# Nanobody Recognition of an HPr Domain

The target is an HPr domain-containing protein from Paenibacillaceae, possibly a single domain of it. The site lies mainly on its β-strands, where charged and hydrophobic side chains sit side by side.

Target sequence: MRVHEFVIAADFTREDLARLSSESARFRSDIKLEFAHGDGINIVDVKSLLGMLLLPIRSGTRVMLRVKGKDEEEAFLHMLELLEKE

Starting nanobody: EVQLVESGGGLVQPGGSLTLSCAASGFTSDNYEDAWYRQAPGKKRELVAGIEIDDDIFYMDSVKGRFTISRDNAKNSVYLQMNSLRAEDTAVYYCARRVYIDGGTYTLTHWGQGTLVTVSS

All structures and binding outcomes here are computational predictions, with no experimental measurement behind them. Numbering is sequential along each chain rather than by an antibody scheme, and residues belong to the nanobody unless marked as the target's.

At the start, E33 in CDR1 and E52, D54 and D56 in CDR2 form salt bridges with a basic patch, target R66 and K68. F58 rests against target M1 and V3, while CDR3 runs alongside target residues 39 to 43.

## 1. I to T at position 57

Computed binding goes up when I becomes T at position 57, in CDR2. Isoleucine has no lasting contact, and threonine only grazes target M1. A backbone hydrogen bond appears between T109 and target D39, but the local contacts do not explain the gain. T57 enters the working design, the best variant so far and the basis for the next.

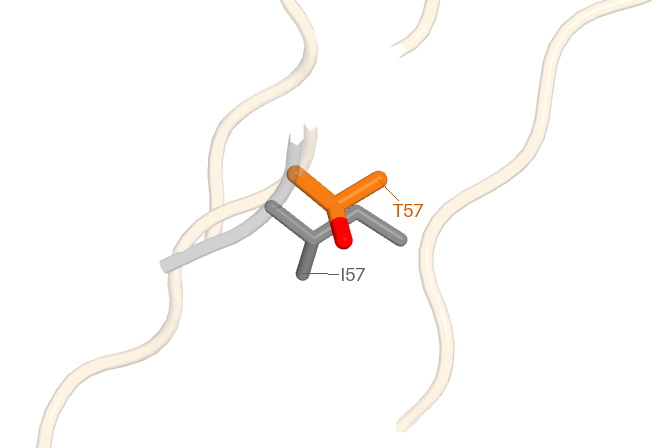
I to T at position 57, old side chain gray and new orange, with no target residue (otherwise blue) near enough to draw. Here and below, any dashes link polar atoms that lie close in one sampled model; the text counts only contacts that most of the models share.

## 2. D to E at position 54

Changing D to E at position 54, in CDR2, is predicted to destabilize the complex. Aspartate forms a salt bridge with target K68, which glutamate scarcely contacts, and the bridge from E52 to target R66 also disappears. The charge is unchanged, so the extra length is the likely problem.

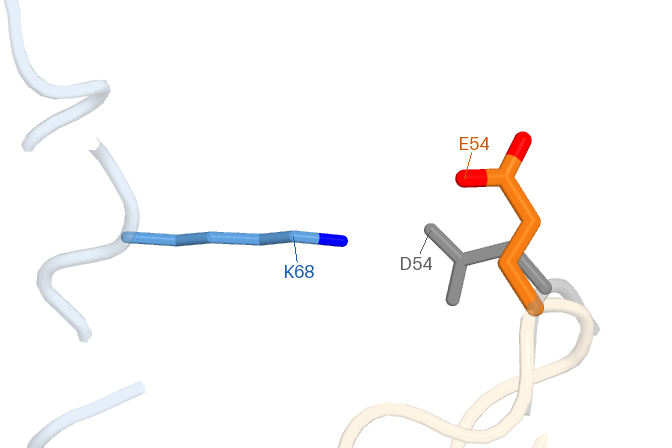
D to E at position 54, beside target K68.

## 3. Y to F at position 106

With Y to F at position 106, in CDR3, computed binding goes down. The ring still lies against target G40, I41 and N42, but loses tyrosine's hydrogen bonds to the backbone of target H37 and G40. The hydroxyl probably helps secure CDR3.

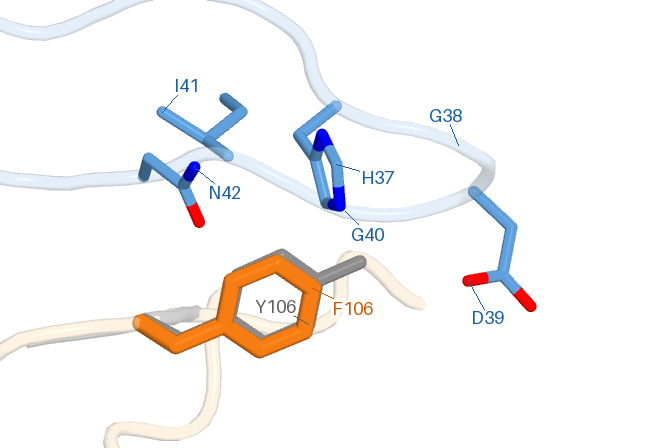
Y to F at position 106, with target H37 through N42.

## 4. T to Y at position 107

The CDR3 mutation T to Y at position 107 is predicted to diminish binding. Tyrosine keeps the backbone hydrogen bond to target I41, bonds to target E34 and leans on target I41 and I43. However, R98, Y106 and T109 each lose a contact, suggesting that the ring fits at its neighbors' expense.

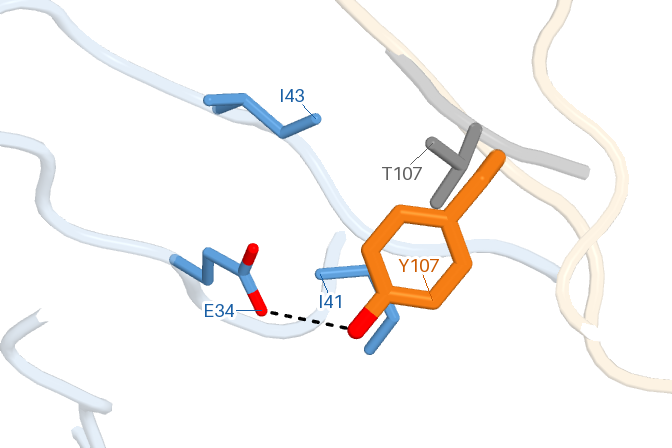
T to Y at position 107, with target E34, I41 and I43.

## 5. E to R at position 33

Computed binding goes down sharply with E to R at position 33, in CDR1. Glutamate pairs with target R66, whereas the arginine variant cannot be placed reliably. Reversing the charge plausibly turns attraction into repulsion.

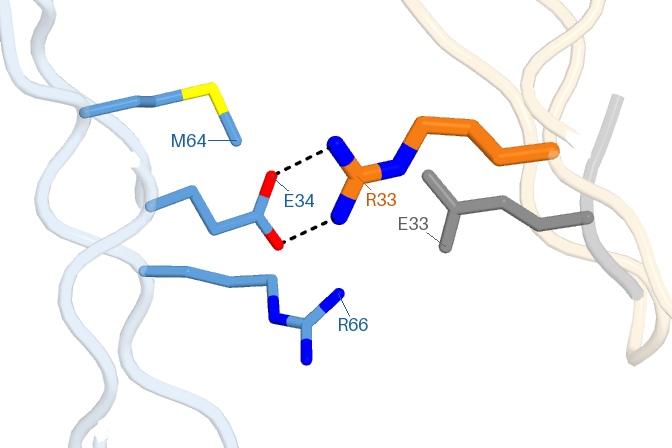
E to R at position 33, with target E34, M64 and R66.

## 6. Y to R at position 106

Y to R at position 106 leaves computed binding about level. Arginine trades tyrosine's bonds to the target backbone, and much of its packing, for a salt bridge with target D39 and a hydrogen bond to target N42. These polar links, unavailable to phenylalanine, may compensate. The working design keeps Y106.

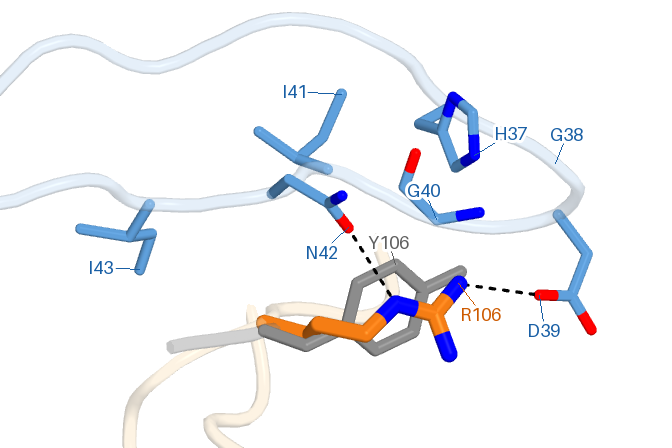
Y to R at position 106, with target H37 through I43.

## 7. E to P at position 33, E to R at position 52

Together, E to P at position 33 and E to R at position 52 are predicted to destabilize the complex severely. Both glutamates pair with target R66, and E52 also with target K68. No dependable pose emerges. Lost charge complementarity is a likely cause, though neither mutation's share is known.

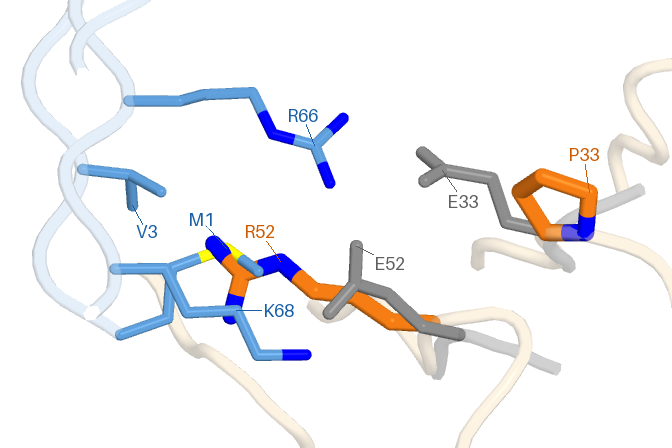
E to P at position 33 and E to R at position 52, laid onto the earlier pose, with target M1, V3, R66 and K68.

## 8. Y to K at position 100

Mutating Y to K at position 100, in CDR3, is predicted to diminish binding. Tyrosine rests on target I43, while lysine finds no consistent partner. A flexible, charged chain seems a poor cover for this hydrophobic spot.

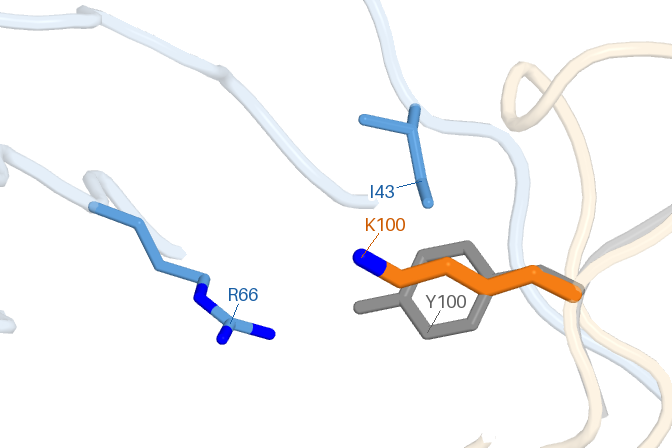
Y to K at position 100, with target I43 and R66.

## 9. E to N at position 33

E to N at position 33 sends computed binding far down. Asparagine cannot reproduce the salt bridge to target R66, and the binding mode becomes uncertain. Since a neutral residue is also costly, the acid itself appears to matter, beyond simply avoiding repulsion.

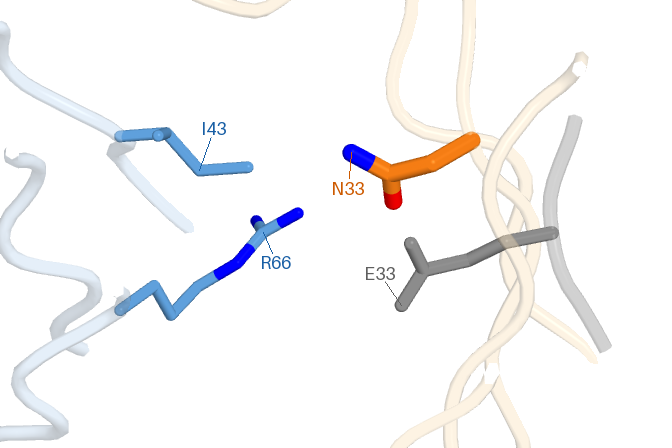
E to N at position 33, with target I43 and R66.

## 10. T to A at position 107

Computed binding hardly changes with T to A at position 107. Backbone hydrogen bonding moves from target I41 to target N42 and I43, and alanine touches the latter. The position seems to work mainly through its backbone, for which a small residue suffices. T107 stays.

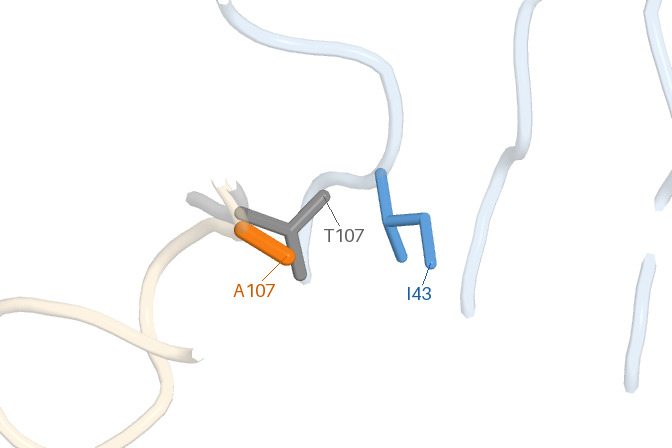
T to A at position 107, beside target I43, with the old binder laid onto the new pose.

## 11. D to T at position 54, F to Y at position 58

Combining D to T at position 54 with F to Y at position 58 is predicted to boost binding. T54 hydrogen-bonds to target K68 in place of the salt bridge. Y58 retains the ring's contacts with target M1, V3 and R66, reaches target M64, and hydrogen-bonds to target E34 and R66.

The pose shifts: E33 gains a salt bridge with target K32, while T105 loses its backbone bond to target I43. This variant alone cannot apportion the credit. Both CDR2 mutations join the working design.

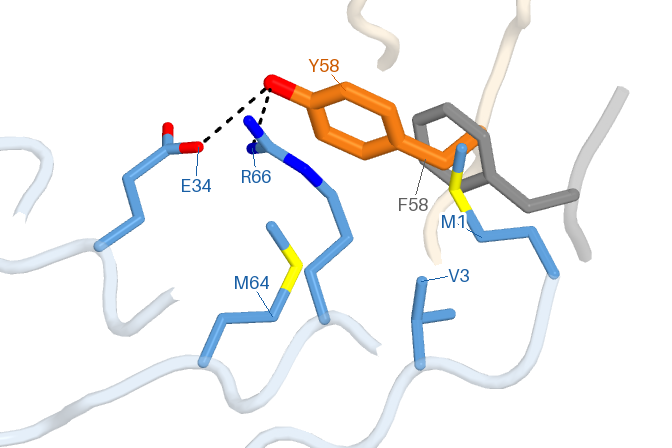
F to Y at position 58, with target M1, V3, E34, M64 and R66.

## 12. Y to D at position 59, R to K at position 98

Y to D at position 59 plus R to K at position 98 makes little difference to computed binding. Either residue at 59 merely brushes target V3. In CDR3, lysine preserves arginine's salt bridge with target E34 and its packing against target I41 and I43, which may explain the tolerance. Neither mutation is kept.

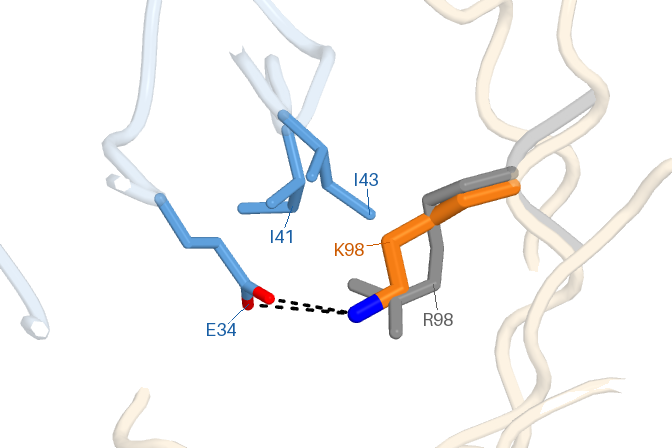
R to K at position 98, with target E34, I41 and I43.

## 13. Y to F at position 58

Reverting Y to F at position 58, with T54 retained, is predicted to destabilize the complex. The hydrogen bonds to target E34 and R66 vanish, the pose shifts, and E33 loses target K32. This isolates the hydroxyl as a contributor, perhaps because it sets the nanobody's orientation.

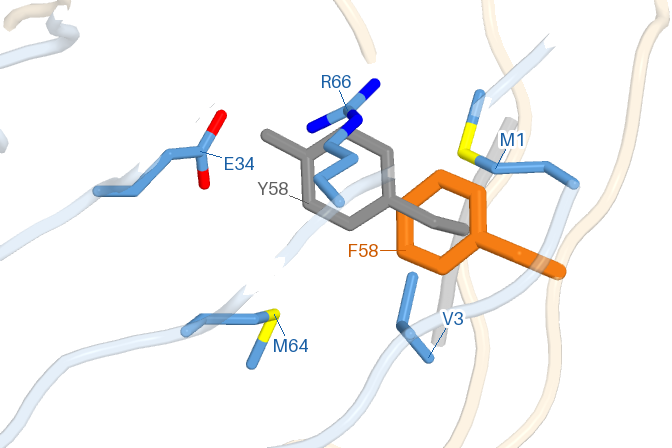
Y to F at position 58, with target M1, V3, E34, M64 and R66.

## 14. T to W at position 54

Computed binding goes down with T to W at position 54. The hydrogen bond to target K68 gives way to a glancing contact, and E52 loses its bridges to target K32 and R66. As with glutamate here, a larger residue seems to disturb the neighboring charge network.

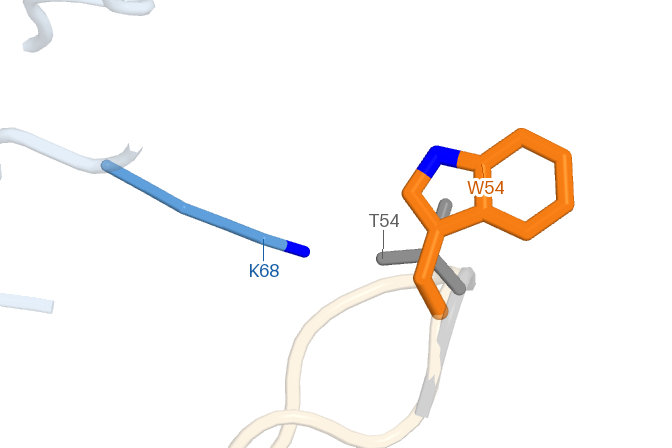
T to W at position 54, beside target K68.

## 15. Y to R at position 58, T to S at position 107

Y to R at position 58 with T to S at position 107 is predicted to diminish binding greatly. Beforehand, Y58 bonds to target E34 and R66, and T107 to the backbone of target I41 and I43; afterward there is no trustworthy pose. Arginine may be repelled by target R66, but serine's effect cannot be separated.

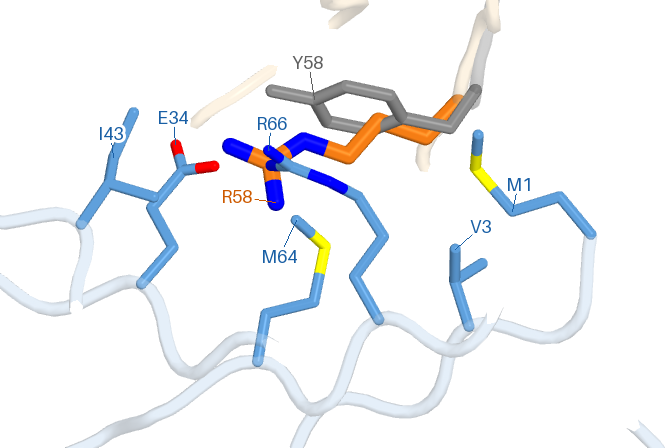
Y to R at position 58, laid onto the earlier pose, with target M1, V3, E34, I43, M64 and R66.

## 16. Y to F at position 100

Y to F at position 100 is predicted to stabilize the complex. Both rings lie on target I43. Elsewhere, Y58 gains packing against target E34 and Y106 against target L54, while M60 and T107 lose contacts. Taken with the lysine result, this suggests a preference for a nonpolar ring. The working design takes F100.

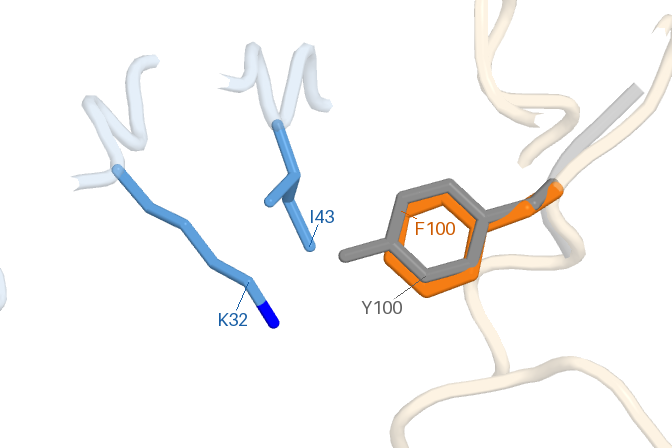
Y to F at position 100, with target K32 and I43.

## 17. Y to A at position 58, T to V at position 105

With Y to A at position 58 and T to V at position 105, computed binding goes down steeply. Y58 spans target M1, V3, E34, M64 and R66, and T105 in CDR3 touches target L50; the variant has no reliable placement. Losing the ring is a plausible cause, although valine may contribute.

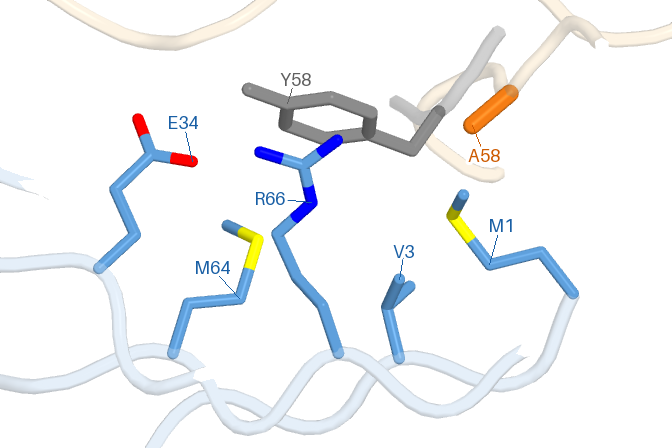
Y to A at position 58, with target M1, V3, E34, M64 and R66.

## What the target wants from a binder

The best design is variant 16, which carries T54, T57, Y58 and F100 and has computed binding far above that of the start.

Final nanobody: EVQLVESGGGLVQPGGSLTLSCAASGFTSDNYEDAWYRQAPGKKRELVAGIEITDDTYYMDSVKGRFTISRDNAKNSVYLQMNSLRAEDTAVYYCARRVFIDGGTYTLTHWGQGTLVTVSS

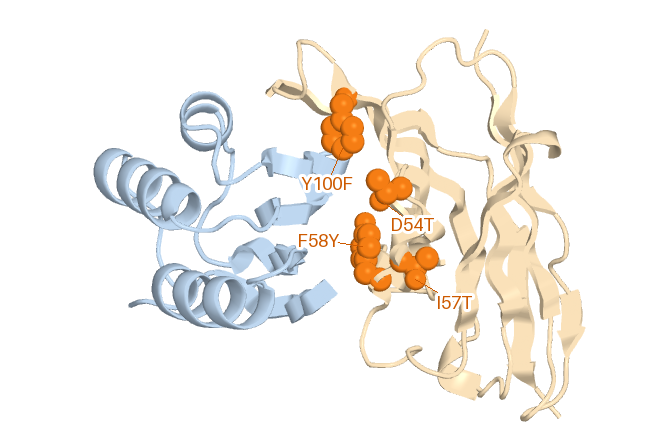
The final complex, target pale blue and nanobody pale orange, with side chains that differ from the start as orange spheres.

The predictions favor acids facing target K32, R66 and K68. Glutamate at 33 has the clearest support, with E52 and D56 completing the network. Beside them, position 54 suits a short polar residue. Position 58 favors tyrosine, whose ring covers target M1, V3 and M64 while its hydroxyl bonds to target E34 and R66. Threonine is preferred to isoleucine at 57, for unclear reasons.

In CDR3, the modelled interface pairs a positive residue at 98 with target E34 and favors phenylalanine at 100 over target I43. Comparisons made before the pose shift favor a hydrogen-bonding side chain at 106 and a small one at 107.

The predictions argue against removing the acid at 33, adding bulk at 54 or 107, placing lysine at 100, or giving up tyrosine at 58. An aromatic hydroxyl is best judged by its partners: it is favored at 58 and 106, where it finds hydrogen bonds in the poses compared, and disfavored at 100, where the contact is hydrophobic.